# Designing a nanobody against a thiol:disulfide interchange protein

The target is a thiol:disulfide interchange protein from Enterobacteriaceae.

Target sequence: MTLFLTPDGKHVISGYLYDDKGQNLSEGYFKEAIYTPLGREMWKELNDAGPLKEGADSAARKVIVFADPFCPYCKTFWSAAQPWVKAGKVQLNTLLVAFLNPKSGRYATAILNAKDPVAAWQEYELSGGKKVPRFDGVTPRETFNLLQHNQKLMDDLGASATPAIYYMNEQNELQQVVGMPDKKQLLEMFGPEP

Starting nanobody, numbered sequentially along the chain: QVQLQESGGGLVQAGGSLRLSCAASAADTSNYWLGWYRQAPGKERAAAAAASYGGYTWAADSVKGRFTISRDNAKNTVYLQMNSLKPEDTAVYYCAAEDNYNEDLDYWGQGTQVTVSS

Predicted structure:
Amino acid sequence: MTLFLTPDGKHVISGYLYDDKGQNLSEGYFKEAIYTPLGREMWKELNDAGPLKEGADSAARKVIVFADPFCPYCKTFWSAAQPWVKAGKVQLNTLLVAFLNPKSGRYATAILNAKDPVAAWQEYELSGGKKVPRFDGVTPRETFNLLQHNQKLMDDLGASATPAIYYMNEQNELQQVVGMPDKKQLLEMFGPEP
Amino acid sequence: QVQLQESGGGLVQAGGSLRLSCAASAADTSNYWLGWYRQAPGKERAAAAAASYGGYTWAADSVKGRFTISRDNAKNTVYLQMNSLKPEDTAVYYCAAEDNYNEDLDYWGQGTQVTVSS
Repeated sequence: MTLFLTPDGKHVISGYLYDDKGQNLSEGYFKEAIYTPLGREMWKELNDAGPLKEGADSAARKVIVFADPFCPYCKTFWSAAQPWVKAGKVQLNTLLVAFLNPKSGRYATAILNAKDPVAAWQEYELSGGKKVPRFDGVTPRETFNLLQHNQKLMDDLGASATPAIYYMNEQNELQQVVGMPDKKQLLEMFGPEP
Repeated sequence: QVQLQESGGGLVQAGGSLRLSCAASAADTSNYWLGWYRQAPGKERAAAAAASYGGYTWAADSVKGRFTISRDNAKNTVYLQMNSLKPEDTAVYYCAAEDNYNEDLDYWGQGTQVTVSS
């Protein structure tokens, strides 16, 4: 969105800049100069954040999702992804966040500190949130810092809800879907049904 | 350590409204959800609603649409607006400060009685 100041300097117009043929000049410039380089940098940060990885590293597609343990649509999305993950077509990488419920942080901590955190996450999602690992004691500083970092990444990307889903398209541009994707969006991020 | 002081309970007729307040006395409540649990006679204490420091809110299905929680971080105070009250809302309401990461740091108020007459 671009802000314009009227010639008298007393009024502001917000919107997009178009040429005399109706083409959006603001969006094209913003994409090439700002969004595409920033998106590639953010994609690197998402990968470096230490997500829970499901599926083969050799999968042709990688999808990174922010998920809160108390997010119902995160469970729906996780389930929808499993055919592609099991087929080796998609690696699903989950960054846990903890903002939906007073117990979100405790559940995320229990999962991340389980003997096998990826398996604990899978069992948690498969059970509909009923099988959380037991964790006694104070949340380790490293776990707290990881969850705070994940939350900061989600905030920096402008996502205020989970699931917040990220992938790179064929033009190597960062894509974002917030909430449960529809069928068309699932096929775009995961590819053809396995 | 967090100390919690509830106010605003009382007797009200069905369909009426009450507003509960809870002031937290602590230097830093940023890691705490502030909220309300309730315990009806003969029942277990159950979470009703909570607000995070960052502005997120949560409410139990049984009170969604009737109870609204809000939090004033400058005053370290959380409010529960209770509308369309029903006799089954009769309970002792406990203010709670819940650490998102460590349940050993949870604090509770003394409780305030809400009674909804038919």

Every structure and binding outcome here comes from computation, not measurement.

## 1. What happens when binder Ala50 goes to His, Asn100 to Lys and Glu103 to Asp?

Predicted binding is sharply reduced, and the starting design remains the parent sequence. In its CDR3, Asn100 hydrogen-bonds to the backbone of target Ala98, Gly105 and Arg106, and Glu103 forms a salt bridge with that arginine. Lysine may be repelled there, and the shorter aspartate may not reach. The mutant has no reliable pose for checking either idea, or the effect of His50 in CDR2.

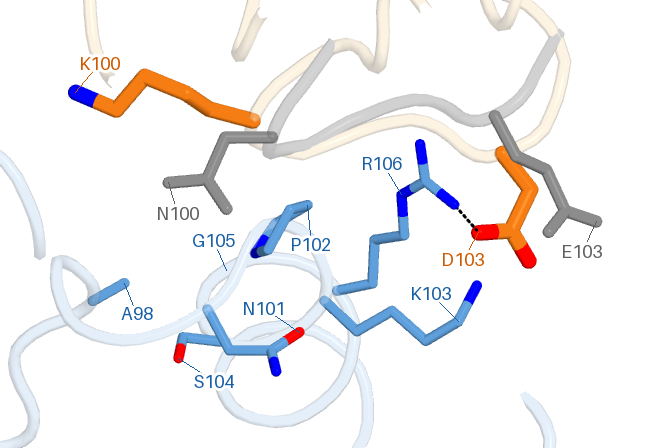
Asn100 to Lys and Glu103 to Asp, old side chains gray and new ones orange, with target Ala98, Gly105 and Arg106 in blue. Dashes in these pictures mark polar contacts in a single prediction; the description keeps to bonds found in a majority of the models.

## 2. How do Gly54 to Arg, Trp58 to Tyr and Asn102 to Gly affect the binder?

This mutant far outperforms the start in silico and becomes the parent sequence. In CDR2, Arg54 makes a salt bridge with target Asp155 where glycine had no lasting contact. Tyr58 rests against target Pro102, whereas tryptophan only grazed Leu100 and Asn101.

In CDR3, Gly102 trades asparagine's packing against target Val138 for a backbone hydrogen bond with Thr139, perhaps because glycine lets the loop approach closely. Binder Glu103 also gains target Arg141 and Phe144, though some contacts elsewhere are lost. No single mutation can take the credit.

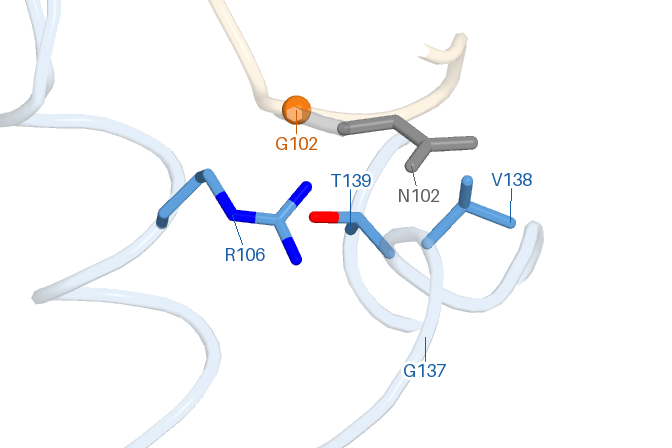
Asn102 to Gly beside target Val138 and Thr139.

## 3. What follows from changing binder Arg54 to Asn, Gly102 to Asp and Leu105 to Tyr?

The result is a much poorer predicted binder and is discarded. Short, neutral Asn54 loses the salt bridge to target Asp155, and Asp102 loses the backbone bond to target Thr139. Tyr105 finds no steady partner, though leucine had only brushed target Val138. The lost polar links probably outweigh the contacts regained elsewhere.

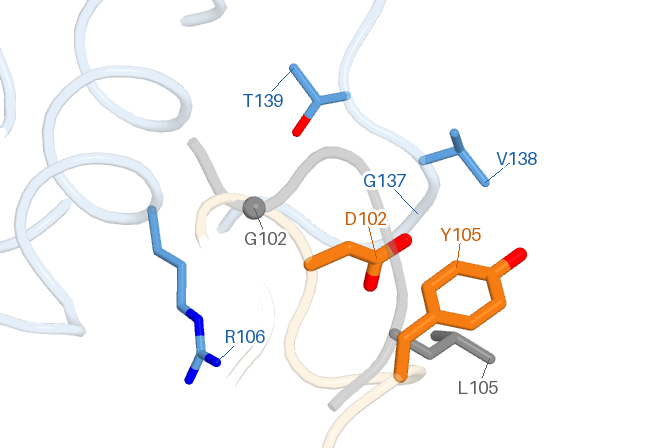
Gly102 to Asp and Leu105 to Tyr near target Arg106, Val138 and Thr139.

## 4. How does the binder respond to Tyr56 to Gln, Tyr101 to Gln and Gly102 to Arg?

It is predicted to bind far worse, so the parent sequence stays. There, Tyr56 in CDR2 lies against target Phe99, and Tyr101 in CDR3 against target Ala98, Phe144 and Leu147. Polar glutamine would probably cover these nonpolar surfaces less well than a ring, although the mutant cannot be placed with confidence.

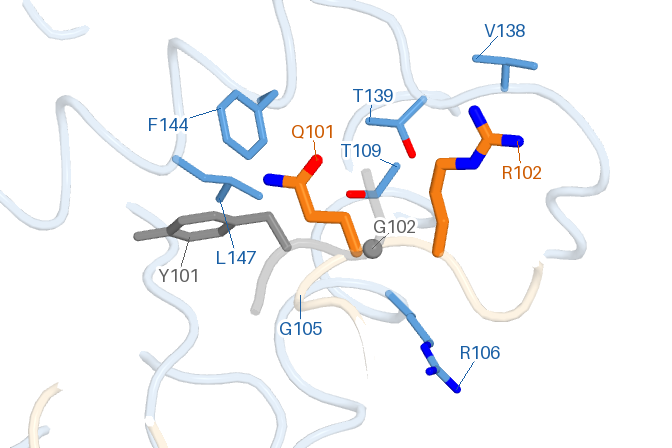
Tyr101 to Gln and Gly102 to Arg with target Thr139, Phe144 and Leu147.

## 5. What do Tyr56 to Asn, Tyr58 to Asn and Tyr101 to Ser do to the binder?

The mutant underperforms heavily in silico and is dropped. Small polar side chains replace the rings that met target Phe99, Pro102 and the helix bearing Phe144 and Leu147. Lost hydrophobic packing is a likely cause, but no dependable complex emerges to show it.

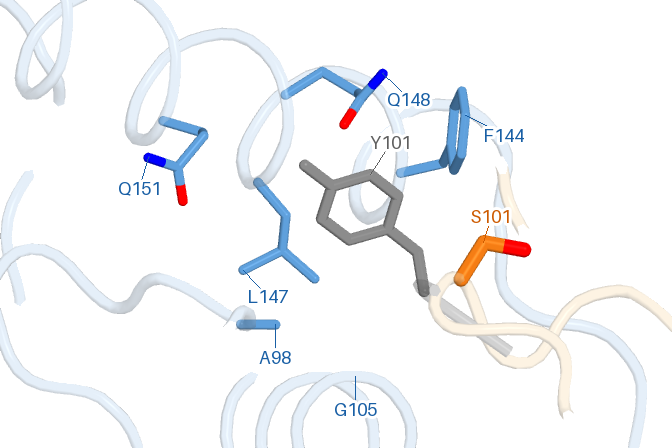
Tyr101 to Ser among target Ala98, Phe144 and Leu147.

## 6. What if binder Tyr56 goes to Met, Asp99 to Arg and Gly102 to Leu?

Predicted binding is greatly reduced, and nothing carries forward. With the pose uncertain, several explanations remain open. Methionine lacks the hydroxyl with which Tyr56 bonds to the backbone of target Ser160. Arg99 may bring positive charge near target Arg106, and Leu102 may hinder the approach to target Thr139.

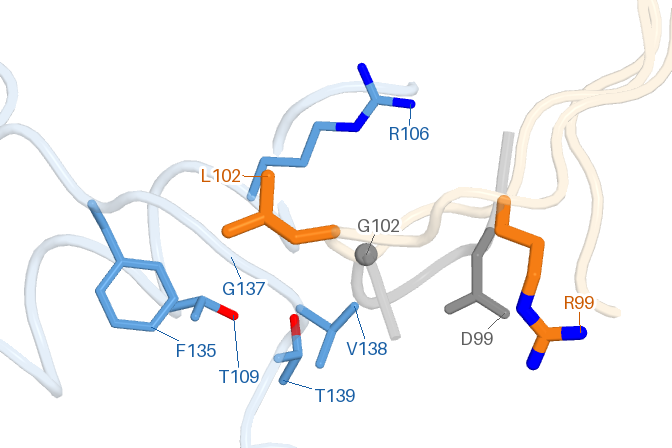
Gly102 to Leu and Asp99 to Arg near target Arg106, Val138 and Thr139.

## 7. How does a binder with Trp33 to Thr, Tyr56 to Ser and Asp106 to Thr fare?

It is a far poorer predicted binder than the parent sequence, which is retained. Trp33 in CDR1 normally spans target Leu100, Asn101 and Pro102, while binder Asp106 only skims target Lys103. Shrinking both Trp33 and Tyr56 plausibly leaves that target loop uncovered, though the new contacts cannot be assigned.

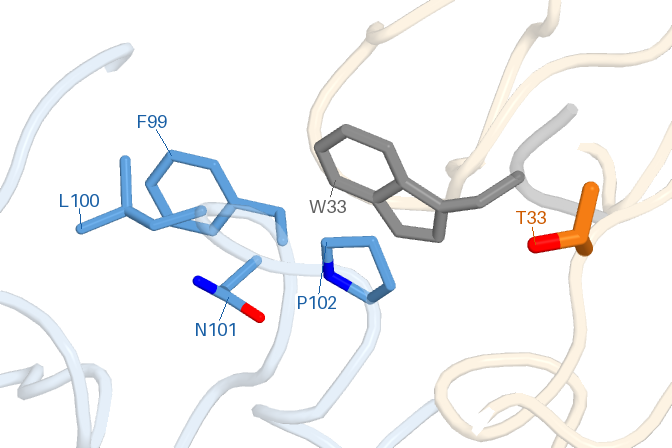
Trp33 to Thr against the target loop from Phe99 to Pro102.

## 8. What comes of mutating binder Arg54 to Lys, Glu98 to Val and Gly102 to Pro?

This mutant is predicted to bind much worse and is set aside. Lysine keeps the charge that suited target Asp155, but valine cannot reproduce the salt bridge from Glu98 in CDR3 to target Lys103. Proline stiffens the backbone and removes its amide hydrogen, possibly preventing the bond to target Thr139. No trustworthy pose separates these effects.

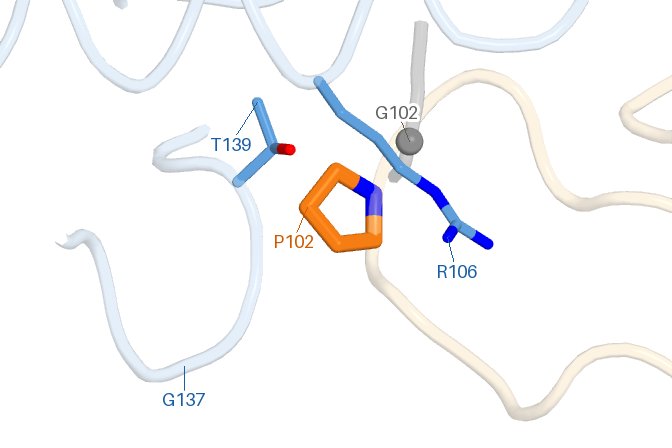
Gly102 to Pro beside target Arg106, Gly137 and Thr139.

## 9. Where do Trp33 to Leu, Asn100 to Gln and Glu103 to Trp take the binder?

Predicted binding is steeply reduced, leaving the parent sequence in place. Leucine offers the target loop around Pro102 less surface, and Trp103 cannot keep glutamate's salt bridge to target Arg141. Binder Asn100 was making only light contact. The mutant's placement is unresolved, so the cause is uncertain.

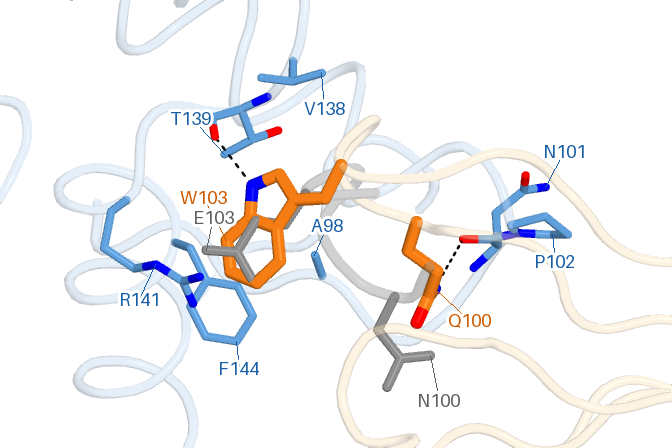
Glu103 to Trp and Asn100 to Gln with target Ala98, Arg141 and Phe144.

## 10. What is the effect of binder Trp33 to Thr, Arg54 to Asn and Glu103 to Ile?

The combination underperforms by a wide margin in silico and is not kept. Thr33 holds target Pro102 but gives up Leu100 and Asn101. Asn54 and Ile103 touch target Phe99 and Phe144, respectively, but the salt bridges to Asp155 and Arg141 are gone. Binder Glu98 also loses its bridge to target Lys103. The remaining packing apparently cannot compensate.

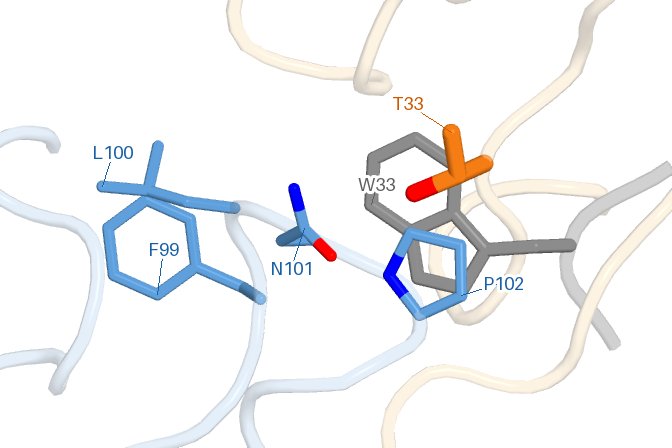
Trp33 to Thr beside target Leu100, Asn101 and Pro102.

## 11. What happens with binder Tyr58 to Gly, Glu98 to Ser and Tyr101 to Leu?

A much poorer predicted binder results, and the parent sequence stands. Tyr58 and Glu98 both lay against target Pro102, with the glutamate also pairing with Lys103. Glycine and serine offer little bulk and no charge. Leu101 stays hydrophobic but may fit target Phe144 less well than a ring. Without a credible pose, this remains inference.

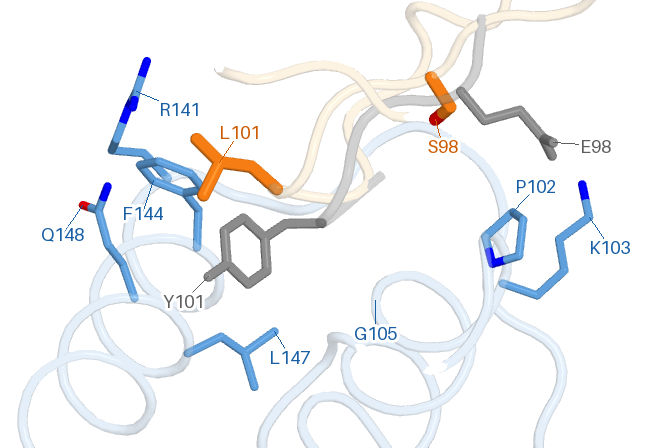
Tyr101 to Leu and Glu98 to Ser, laid onto the parent sequence's pose, with target Pro102, Lys103 and Phe144.

## 12. How do binder Tyr58 to Phe, Asn100 to Asp and Gly102 to Leu turn out?

Predicted binding is strongly reduced, so these mutations are left behind. Phe58 still meets target Pro102, and Asp100, like asparagine, makes only glancing contact. Leu102 leans on target Val138 but loses the backbone bond to Thr139, while binder Tyr56 loses its bond to target Ser160. Those hydrogen bonds may matter more than the added packing.

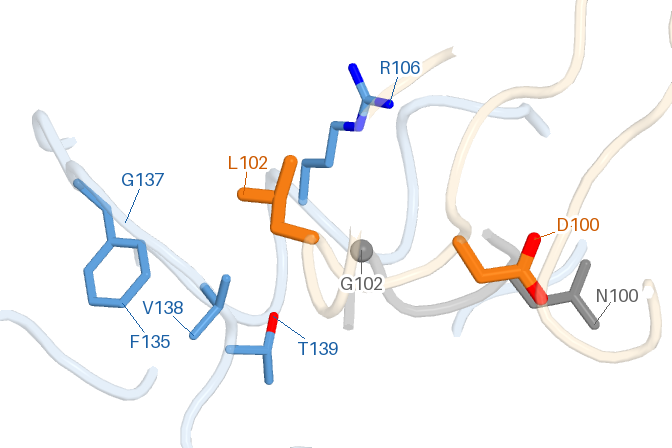
Gly102 to Leu and Asn100 to Asp near target Arg106, Val138 and Thr139.

## 13. What if the binder takes Asp99 to Tyr, Glu103 to Pro and Asp104 to Pro?

It is predicted to bind far worse, and the parent sequence is kept. Tyr99 gains target Phe144, Pro104 settles against target Val138, and Pro103 takes over backbone bonding to target Thr139 from binder Gly102. Such gains leave the result poorly explained, though losing the bridge to target Arg141 or straining CDR3 could contribute.

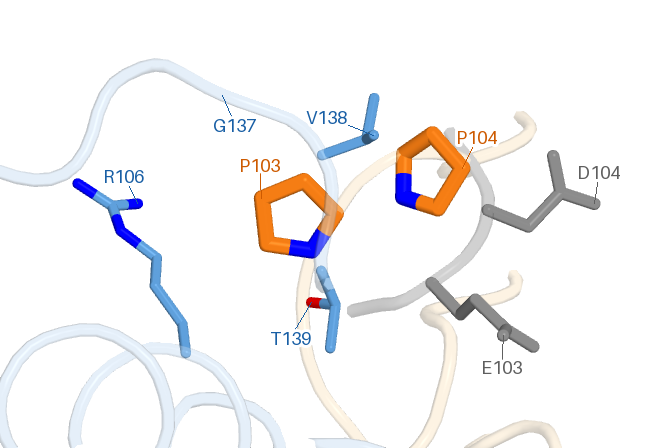
Glu103 to Pro and Asp104 to Pro, with the old binder laid onto the new pose, near target Arg106, Val138 and Thr139.

## 14. What results from binder Trp33 to Ser, Asp104 to Phe and Asp106 to Gln?

The mutant badly underperforms in silico and is discarded. Serine is probably too small to replace tryptophan across target Leu100 to Pro102. The aspartates made little direct contact, but their charge may complement target Lys103 and Arg106. The modelled complex is too uncertain to say more.

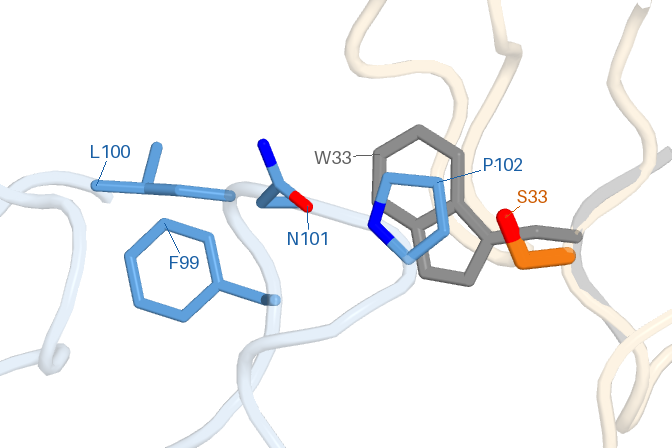
Trp33 to Ser, laid onto the parent sequence's pose, beside target Phe99 through Pro102.

## 15. How does the binder fare with Asp99 to Asn, Asn100 to Ser and Asp104 to Glu?

Predicted binding is improved, and all three CDR3 mutations carry forward. Asn99 and Glu104 each form a backbone-mediated hydrogen bond with target Arg106, where the aspartates had only faint target contacts. Ser100 remains lightly engaged, and binder Glu103 loses its bridge to target Arg141. A better fit around Arg106 may outweigh that loss, but no mutation is tested alone.

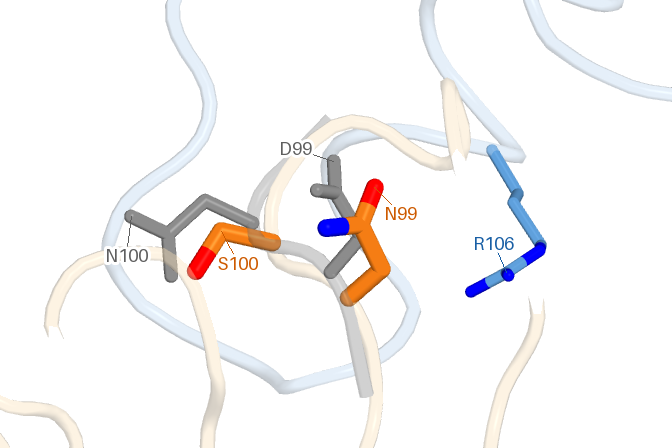
Asp99 to Asn and Asn100 to Ser beside target Arg106.

## What the target wants from a binder

The best design overall combines the mutations of mutants 2 and 15 and is predicted to bind far better than the start, with a confidently modelled interface.

Final sequence: QVQLQESGGGLVQAGGSLRLSCAASAADTSNYWLGWYRQAPGKERAAAAAASYRGYTYAADSVKGRFTISRDNAKNTVYLQMNSLKPEDTAVYYCAAENSYGEELDYWGQGTQVTVSS

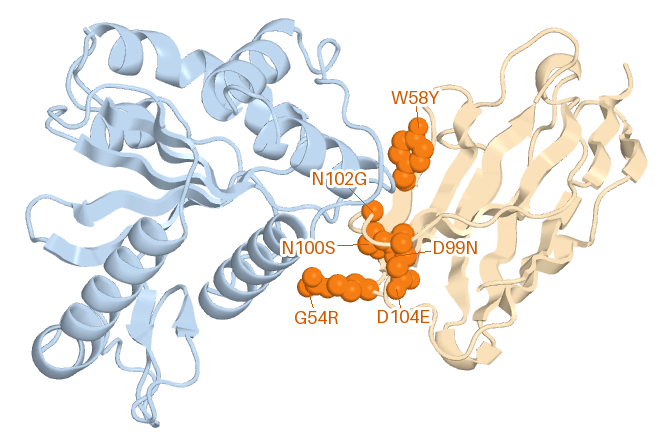
The final complex, with the target pale blue, the binder pale orange and side chains that differ from the start as orange spheres.

The predictions favor aromatic side chains over the target's nonpolar patches. Binder Trp33, Tyr56 and Tyr58 cover the target loop from Phe99 to Pro102, while binder Tyr101 lies against target Ala98, Phe144, Leu147 and Gln148.

They also favor complementary charges: binder Arg54 for target Asp155, binder Glu98 for target Lys103, and binder Asp106 for target Arg106. Framework Tyr37 adds a hydrogen bond to that lysine. In CDR3, the preferred arrangement has glycine at 102, bonding to the backbone of target Thr139, and polar Asn99 and Glu104 beside target Arg106. Binder Glu103 rests on target Phe144, and its bridge to Arg141 appears dispensable.

The predictions disfavor shrinking the aromatic residues, neutralizing binder positions 54 or 98, and putting a larger residue or proline at 102. Because the mutations always come in groups, these preferences are patterns across mutants, with no position's contribution isolated.